Minibinder design against a Bacillales nucleotidase

The target was a nucleotidase from Bacillales, with this sequence: MIKRRFGIDIDGTVTCPSTFIPYLNKSFQKNLTLDDITDYDLVPFLNTTEEKLNEWMQQYEPIIYSEAPLANGALEVINSWKDEYELYYISARGRHLYEITEKWFQQQGVHYHHIELIGSHNKIEAVKKYGIDIFFEDKYDNACDIAEQCMIPVILFDTPYNRGPIPKNVIRVYNWNEAKQQVEKLLTTTS

The starting binder had this sequence: MIDYETLEEAREKLKKDLKKWLKYGMKYYGMTKEEVVEAYREQKRGKLSPKVQKVLEELLEEALQ

Predicted starting complex, target first:
């Protein structure tokens, strides 16, 4: 039997969604919490320009990614899947960050079969190319686009920046234990 | 507080966001347009600067036409 294939976003899904906040607060002299971040676009929260924020991101991404904390429950749930499913991490991270990303997985002990750094938020091509059966995301637009264009279930991890109505095959969860329960529900339904 | 560099930028981003809410709320949740507008207003309550809040209310009024 061919194993089912899971497409898994990294940032805000495997890593804690608040990962960038301490660095942003220090660099931009802010006191933001995750609850304050109600939009994916961070520029308005930081009183900066898109250009300055992009430059900051390029400078700080290597250390932020190398030190990123795991999302609660991610290690246990993901590693419980290592022999049952093929785990494709599909991420908007730039391809030059591959070594840092792979080291992070190894240091944290999070199992992976494939790490795909696509350098773009548009994950549709990768989902189709790798035959992904279920996708895991924290970004509202990505979850909705994958669900509609690829016609697969998407597990959406609730955060303040992804609140809104979702398509029928996008399933909102509040933690990795709920994600596991939804996966079991989805995969026990036979045609 | 969410603020934008220009009111035009604020309008464009809020309008795009509201369009997705209307699409999915009405299509998948059986919400009326009025119910979606009120849910979106509540989501943004206390999050926008006074100038951007005014733009939001204009967009919500337009959506109900």
């Amino acid at each position: 039997m061919i194993k089912r294939r899971f497409g898994i976003d990294i940032d805000g899904t495997v890593t804690c969604p608040s990962t960038f906040i301490p660095y942003l607060n220090k660099s931009f002299q802010k006191n933001l919490t995750l609850d304050d971040i109600t939009d994916y676009d961070l520029v308005p929260f930081l009183n900066t320009t898109e250009e300055k924020l992009n430059e900051w991101m390029q400078q700080y991404e290597p250390i932020i990614y190398s030190e990123a904390p795991l999302a609660n429950g991610a290690l246990e749930v993901i590693n419980s899947w290592k022999d049952e499913y093929e785990l494709y991490y599909i991420s908007a991270r730039g391809r030059h960050l591959y070594e840092i990303t792979e080291k992070w997985f190894q240091q944290q002990g999070v199992h992976y079969h494939h790490i795909e750094l696509i350098g773009s938020h548009n994950k549709i091509e990768a989902v189709k190319k790798y035959g992904i059966d279920i996708f895991f995301e924290d970004k509202y637009d990505n979850a909705c686009d994958i669900a509609e264009q690829c016609m697969i279930p998407v597990i959406l991890f609730d955060t303040p920046y992804n609140r809104g109505p979702i398509p029928k095959n996008v399933i909102r969860v509040y933690n990795w234990n709920e994600a596991k329960q939804q996966v079991e529900k989805l995969l026990t339904t036979t045609s | 507080m969410i603020d934008y560099e220009t009111l035009e930028e604020a309008r464009e981003k809020l309008k795009k966001d509201l369009k997705k809410w209307l699409k999915y709320g009405m299509k998948y949740y059986g919400m009326t347009k009025e119910e979606v507008v009120e849910a979106y207003r509540e989501q943004k309550r206390g999050k926008l600067s006074p100038k951007v809040q005014k733009v939001l209310e204009e967009l919500l009024e337009e959506a109900l036409q």

All structures and binding effects here were predicted rather than measured, and may be mistaken.

In step 1, Y24I left the design a weaker predicted binder. Y24, in the binder's first helix, had lain against target Y140, C144, E148 and P165 to P167, and hydrogen-bonded to E148. The variant could not be placed reliably on the target. Isoleucine has neither the broad ring nor the hydroxyl, and either loss could have mattered. The starting design remained the parent.

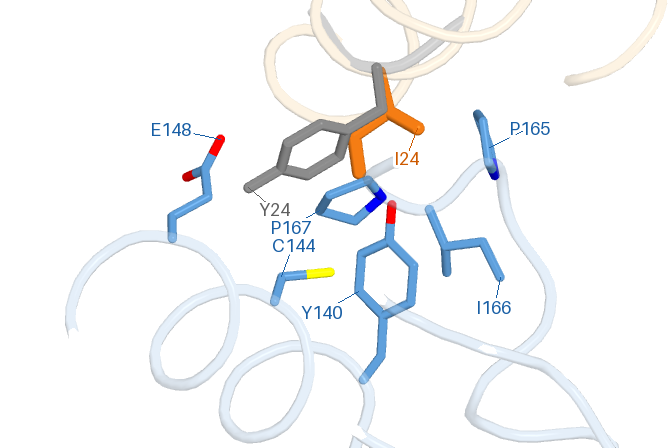
Y24I overlaid on the parent's pose near target Y140, C144, E148 and P165 to P167, with the old side chain gray, the new one orange and target residues blue. These views use one predicted model apiece and draw its polar contacts as dashes; the description keeps to bonds found in a majority of the models.

In step 2, predicted affinity for the Q43Y variant went up. Q43, in the binder's second helix, had only grazed target P160 and R163. The tyrosine packed against R163 and hydrogen-bonded to the backbone of target T38 and P160, while binder K44 also bonded to the T38 backbone. A long ring with a polar tip seemed well suited to reaching these loops. This variant became the parent.

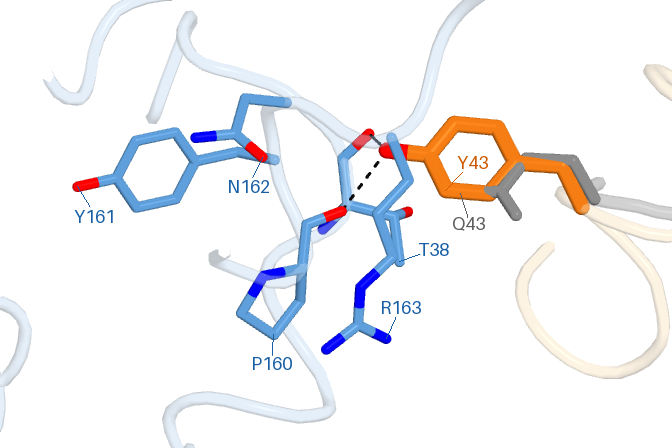
Q43Y with target T38 and P160 to R163.

In step 3, once Y24D was introduced, the binder was predicted to bind much more loosely. The tyrosine had covered target C144, E148 and P165, and the variant had no dependable pose. Aspartate probably both removed that packing and brought a negative charge close to the acidic E148. Y24 was kept.

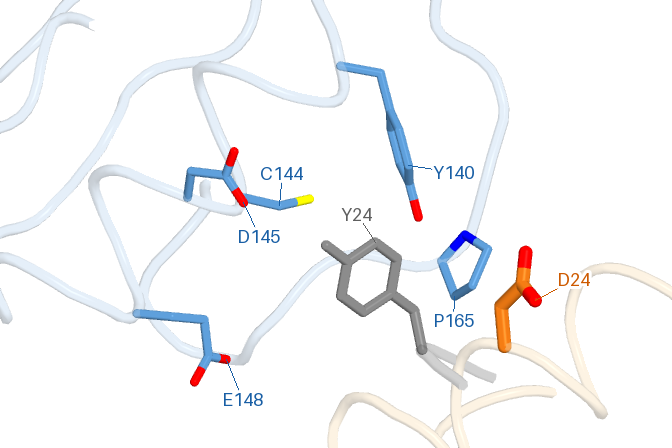
Y24D with target Y140, C144, D145, E148 and P165.

In step 4, the verdict on I2F was that it bound the target far better in the model. In the binder's N-terminal loop, I2 had rested on target P44 and F45, whereas F2 settled against F20 and I37, a hydrophobic patch that plausibly suited the larger ring.

The pose shifted too, so the gain may have extended beyond that ring. Binder K20 gained packing on target C144 but lost its salt bridge to D141, and binder W21 traded target R163 for Y140. Binder Y43 bonded to the target Y161 backbone, and binder Y4 left target P44. I2F joined Q43Y in the parent.

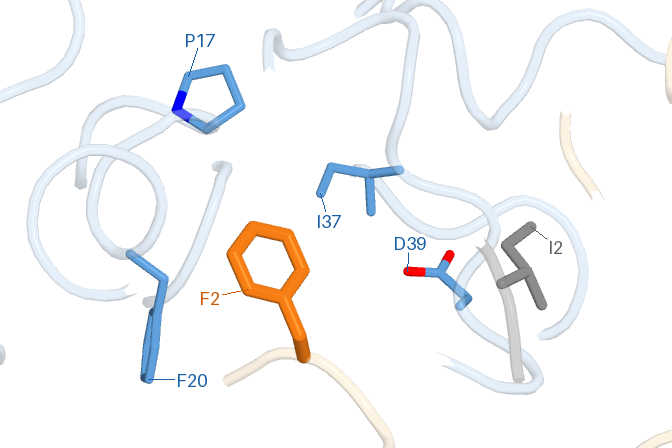
I2F near target P17, F20, I37 and D39, with the earlier binder overlaid on the variant's pose.

The change in step 5 was K44T, and the predicted hold on the target became much looser. K44, in the binder's second helix, had only brushed target T38 and Y40, yet the variant could not be placed with confidence. Such light contacts did not explain the loss, though β-branched threonine may have sat poorly in the helix. The parent was unchanged.

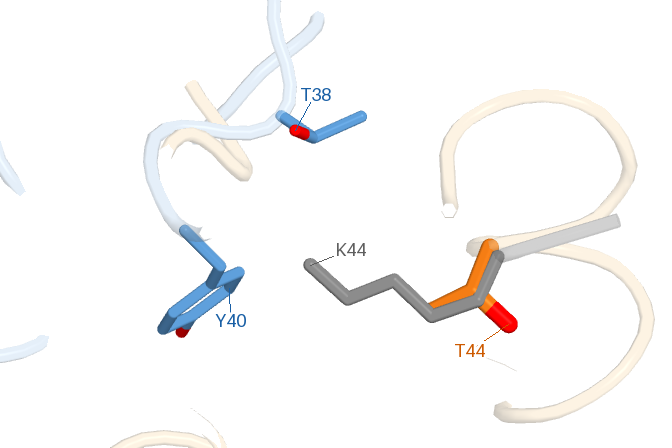
K44T overlaid on the parent's pose, with target T38 and Y40.

In step 6, G25T left the design a much weaker predicted binder. G25, in the binder's first helix, had made only slight contact with target P165, and no reliable pose emerged for the variant. Glycine may have left room for the helix to approach that proline, or for the binder's own packing. It stayed in the parent.

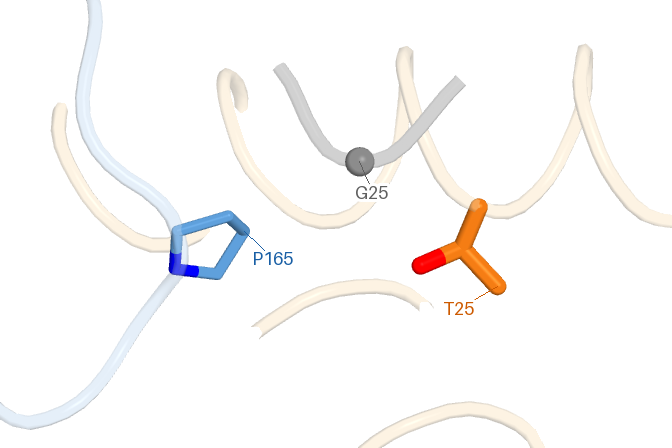
G25T overlaid on the parent's pose, with target P165.

In step 7, predicted affinity for the Y43V variant went down. Binder Y43 had packed on target R163 and hydrogen-bonded to the backbone from P160 to R163. The valine made no consistent contact, although binder W21 regained R163. Together with step 2, this suggested that the position needed tyrosine's reach and perhaps its hydroxyl. Y43 was retained.

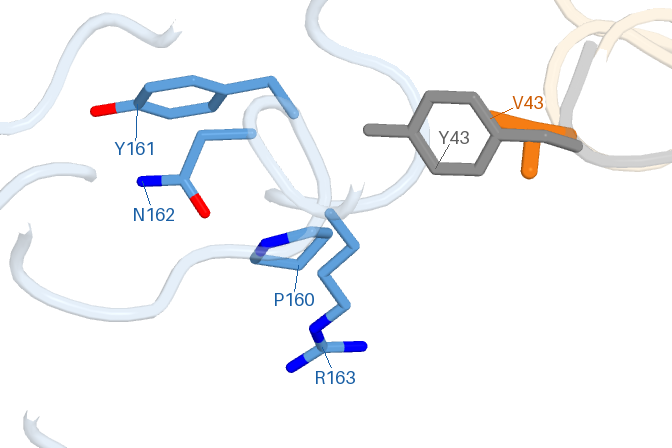
Y43V with target P160 to R163.

In step 8, with E5F, K20Y and Y29L in place, the binder was expected to bind about as before. In the N-terminal loop, F5 kept the glutamate's contact with target Y40 and added H121. In the first helix, Y20 exchanged the lysine's salt bridge to target D145 for a hydrogen bond, still packing on Y140 and C144 but reaching D145 and E148 in place of D141. L29 only skimmed target P165, where the tyrosine had packed.

Elsewhere, binder M1 picked up target D11 and K139, binder K16 packed on D145, and binder Y43 lost its bond to Y161. Gains and losses may have cancelled, and none of these substitutions was carried forward.

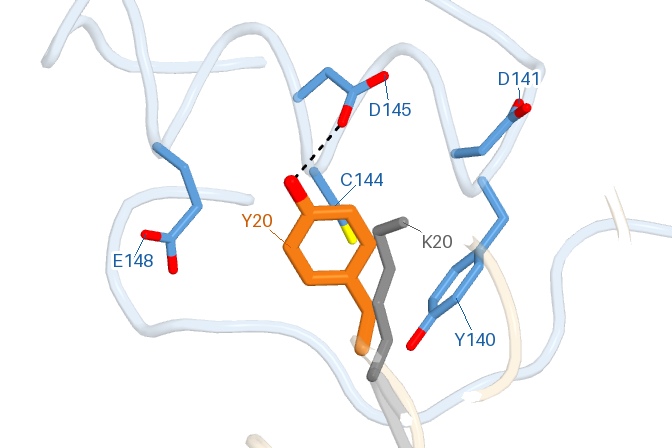
K20Y with target Y140, D141, C144, D145 and E148.

In step 9, the K16R variant came out binding the target about the same in the prediction. K16, in the binder's first helix, had formed a salt bridge with target D145. The arginine paired with D141 instead, and binder K20 also bridged to D141. Either positive side chain apparently served this acidic patch, and the parent kept K16.

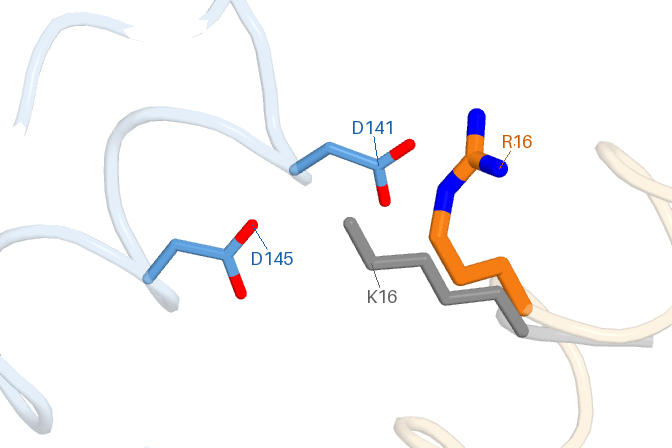
K16R with target D141 and D145.

The changes in step 10 were M1E, Y28F and K47M, and the modelled hold on the target became much looser. Binder M1 had packed on target H121, Y28 in the first helix on P167 and K168, and K47 in a loop on T38. The variant had no trustworthy pose. It had gained a negative charge and lost a positive one opposite an acidic surface, and had also lost a hydroxyl, but the cause could not be assigned to one substitution. All were dropped.

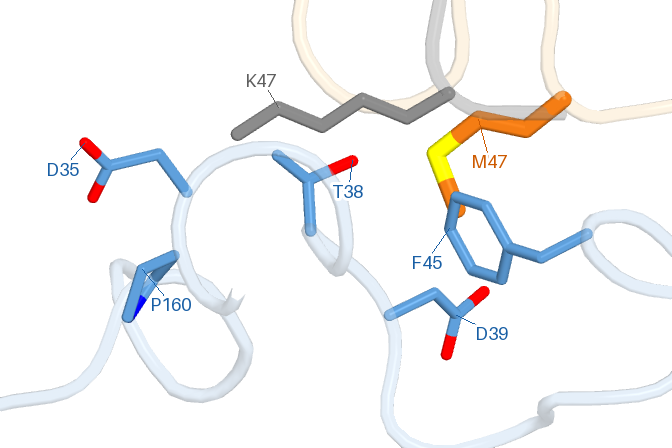
K47M with target D35, T38, D39, F45 and P160.

In step 11, K13E, K19P and Y29L together left the design a much weaker predicted binder. In the parent, binder K13 had packed on target Y40 and binder Y29 on P165, while K19 had no lasting contact. The variant could not be positioned reliably. Proline might have broken the first helix, and glutamate might have been repelled by target D41, but neither was tested alone. The parent stood.

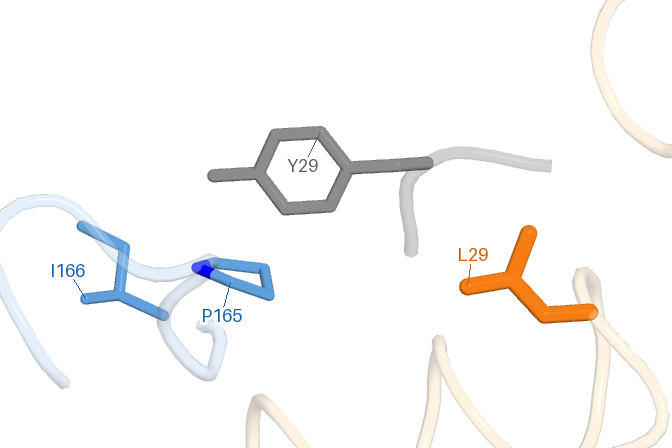
Y29L overlaid on the parent's pose, with target P165 and I166.

In step 12, predicted affinity for the variant with D3G, E5Y and L48I went up. All were in binder loops. D3 had hydrogen-bonded to target H121 and formed a salt bridge with K139, whereas G3 made a backbone-to-backbone hydrogen bond with target L42. Y5 kept the glutamate's packing on target Y40 and extended it to D41. Binder position 48 moved from a faint contact with Y40 to one with F45, and binder Y43 lost its bond to P160.

A more flexible N-terminus with fewer acidic residues may have fitted the target loop better, though no substitution could be credited alone. All three entered the parent.

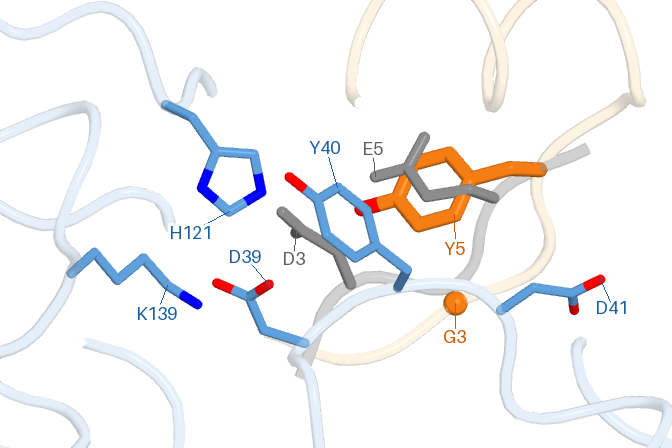
E5Y and D3G with target D39, Y40, D41, H121 and K139.

In step 13, once Y4N was introduced, the binder was predicted to bind more loosely. In the N-terminal loop, Y4 had packed on target V43 and E50, and the smaller asparagine kept only E50. Binder Y5 lost target D41, and binder D17 came close to the like-charged D141, although binder Y43 regained its bond to P160. The ring's cover of the hydrophobic valine had probably helped seat the loop, and Y4 stayed.

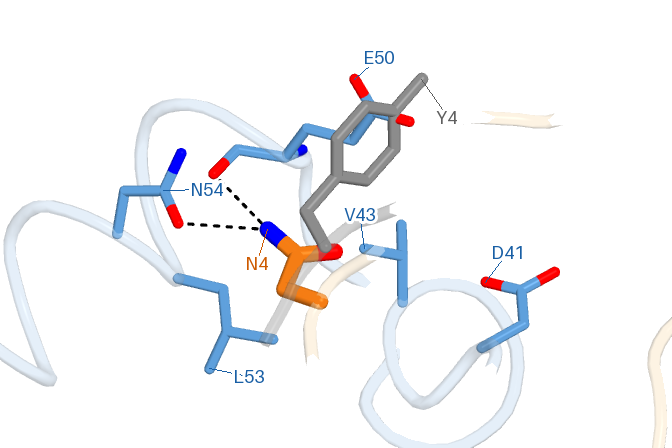
Y4N with target D41, V43, E50, L53 and N54.

In step 14, the verdict on Y29L alone was that it bound the target worse in the model. At the end of the binder's first helix, Y29 had packed on target P165 and hydrogen-bonded to the I166 backbone. Leucine could not make that bond and barely reached the proline. Binder S49 also lost target P44, and binder Y43 swapped its backbone bond at Y161 for P160 and R163. The neutral result in step 8 may have reflected compensating substitutions, or that parent's lack of the I166 bond. Y29 was kept.

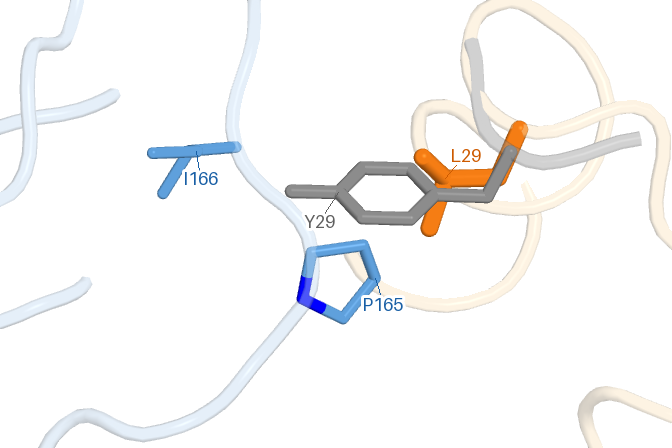
Y29L with target P165 and I166.

The changes in step 15 were K20Y, Y29E and K44Y, and the predicted hold on the target became much looser. Binder K20 had packed on target Y140, D141 and C144 and formed a salt bridge with D145. Binder Y29 had held P165 and I166, and binder K44 had packed on Y40. No credible pose was found for the variant. K20Y had been tolerated within step 8, which cast more suspicion on the other substitutions or on the combined loss of positive charge. None was kept.

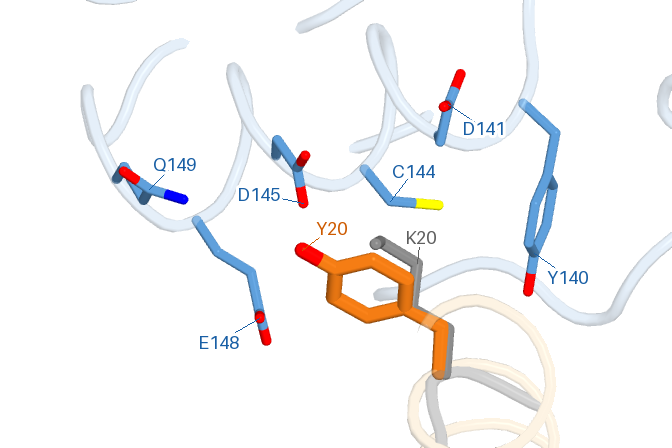
K20Y overlaid on the parent's pose, with target Y140, D141, C144, D145, E148 and Q149.

The best design was the step 12 variant, carrying I2F, D3G, E5Y, Q43Y and L48I. It was predicted to bind far better than the start, with a confidently modelled interface.

Its sequence was: MFGYYTLEEAREKLKKDLKKWLKYGMKYYGMTKEEVVEAYREYKRGKISPKVQKVLEELLEEALQ

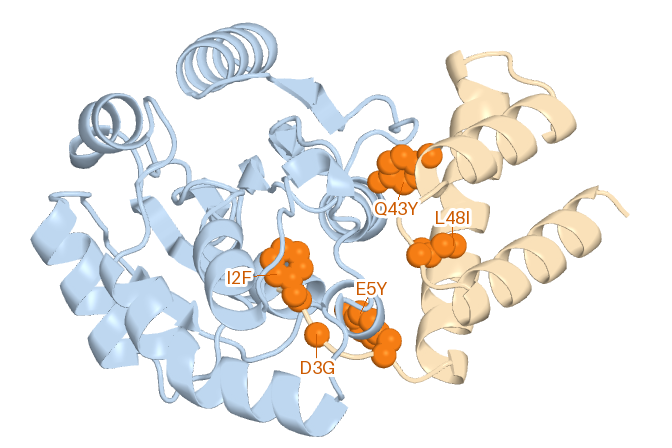
The final complex, with the target pale blue, the binder pale orange and side chains that differ from the start shown as orange spheres.

Overall, the predictions favored aromatic side chains at both ends of the interface. At the binder's N-terminus, F2 covered target F20, I37 and L42, and Y4 covered V43 and E50, with G3 and Y5 favored as part of a combination. At the other end, binder W21, Y24, Y28 and Y29 lay along the target loop from R163 to K168, and binder Y43 reached the backbone at Y161. Tyrosine was preferred at 24, 29 and 43, probably because it could both pack and hydrogen-bond. Binder K16, K20 and K23 supplied positive charge to target D145 and E148, with arginine equally acceptable at 16.

The predictions argued against smaller side chains at binder positions 4, 24, 29 and 43, especially aspartate at 24, and against threonine in place of G25 or K44. Adding acidic residues opposite this acidic surface, or proline within the first helix, also looked unfavorable, though that evidence came mostly from combined substitutions.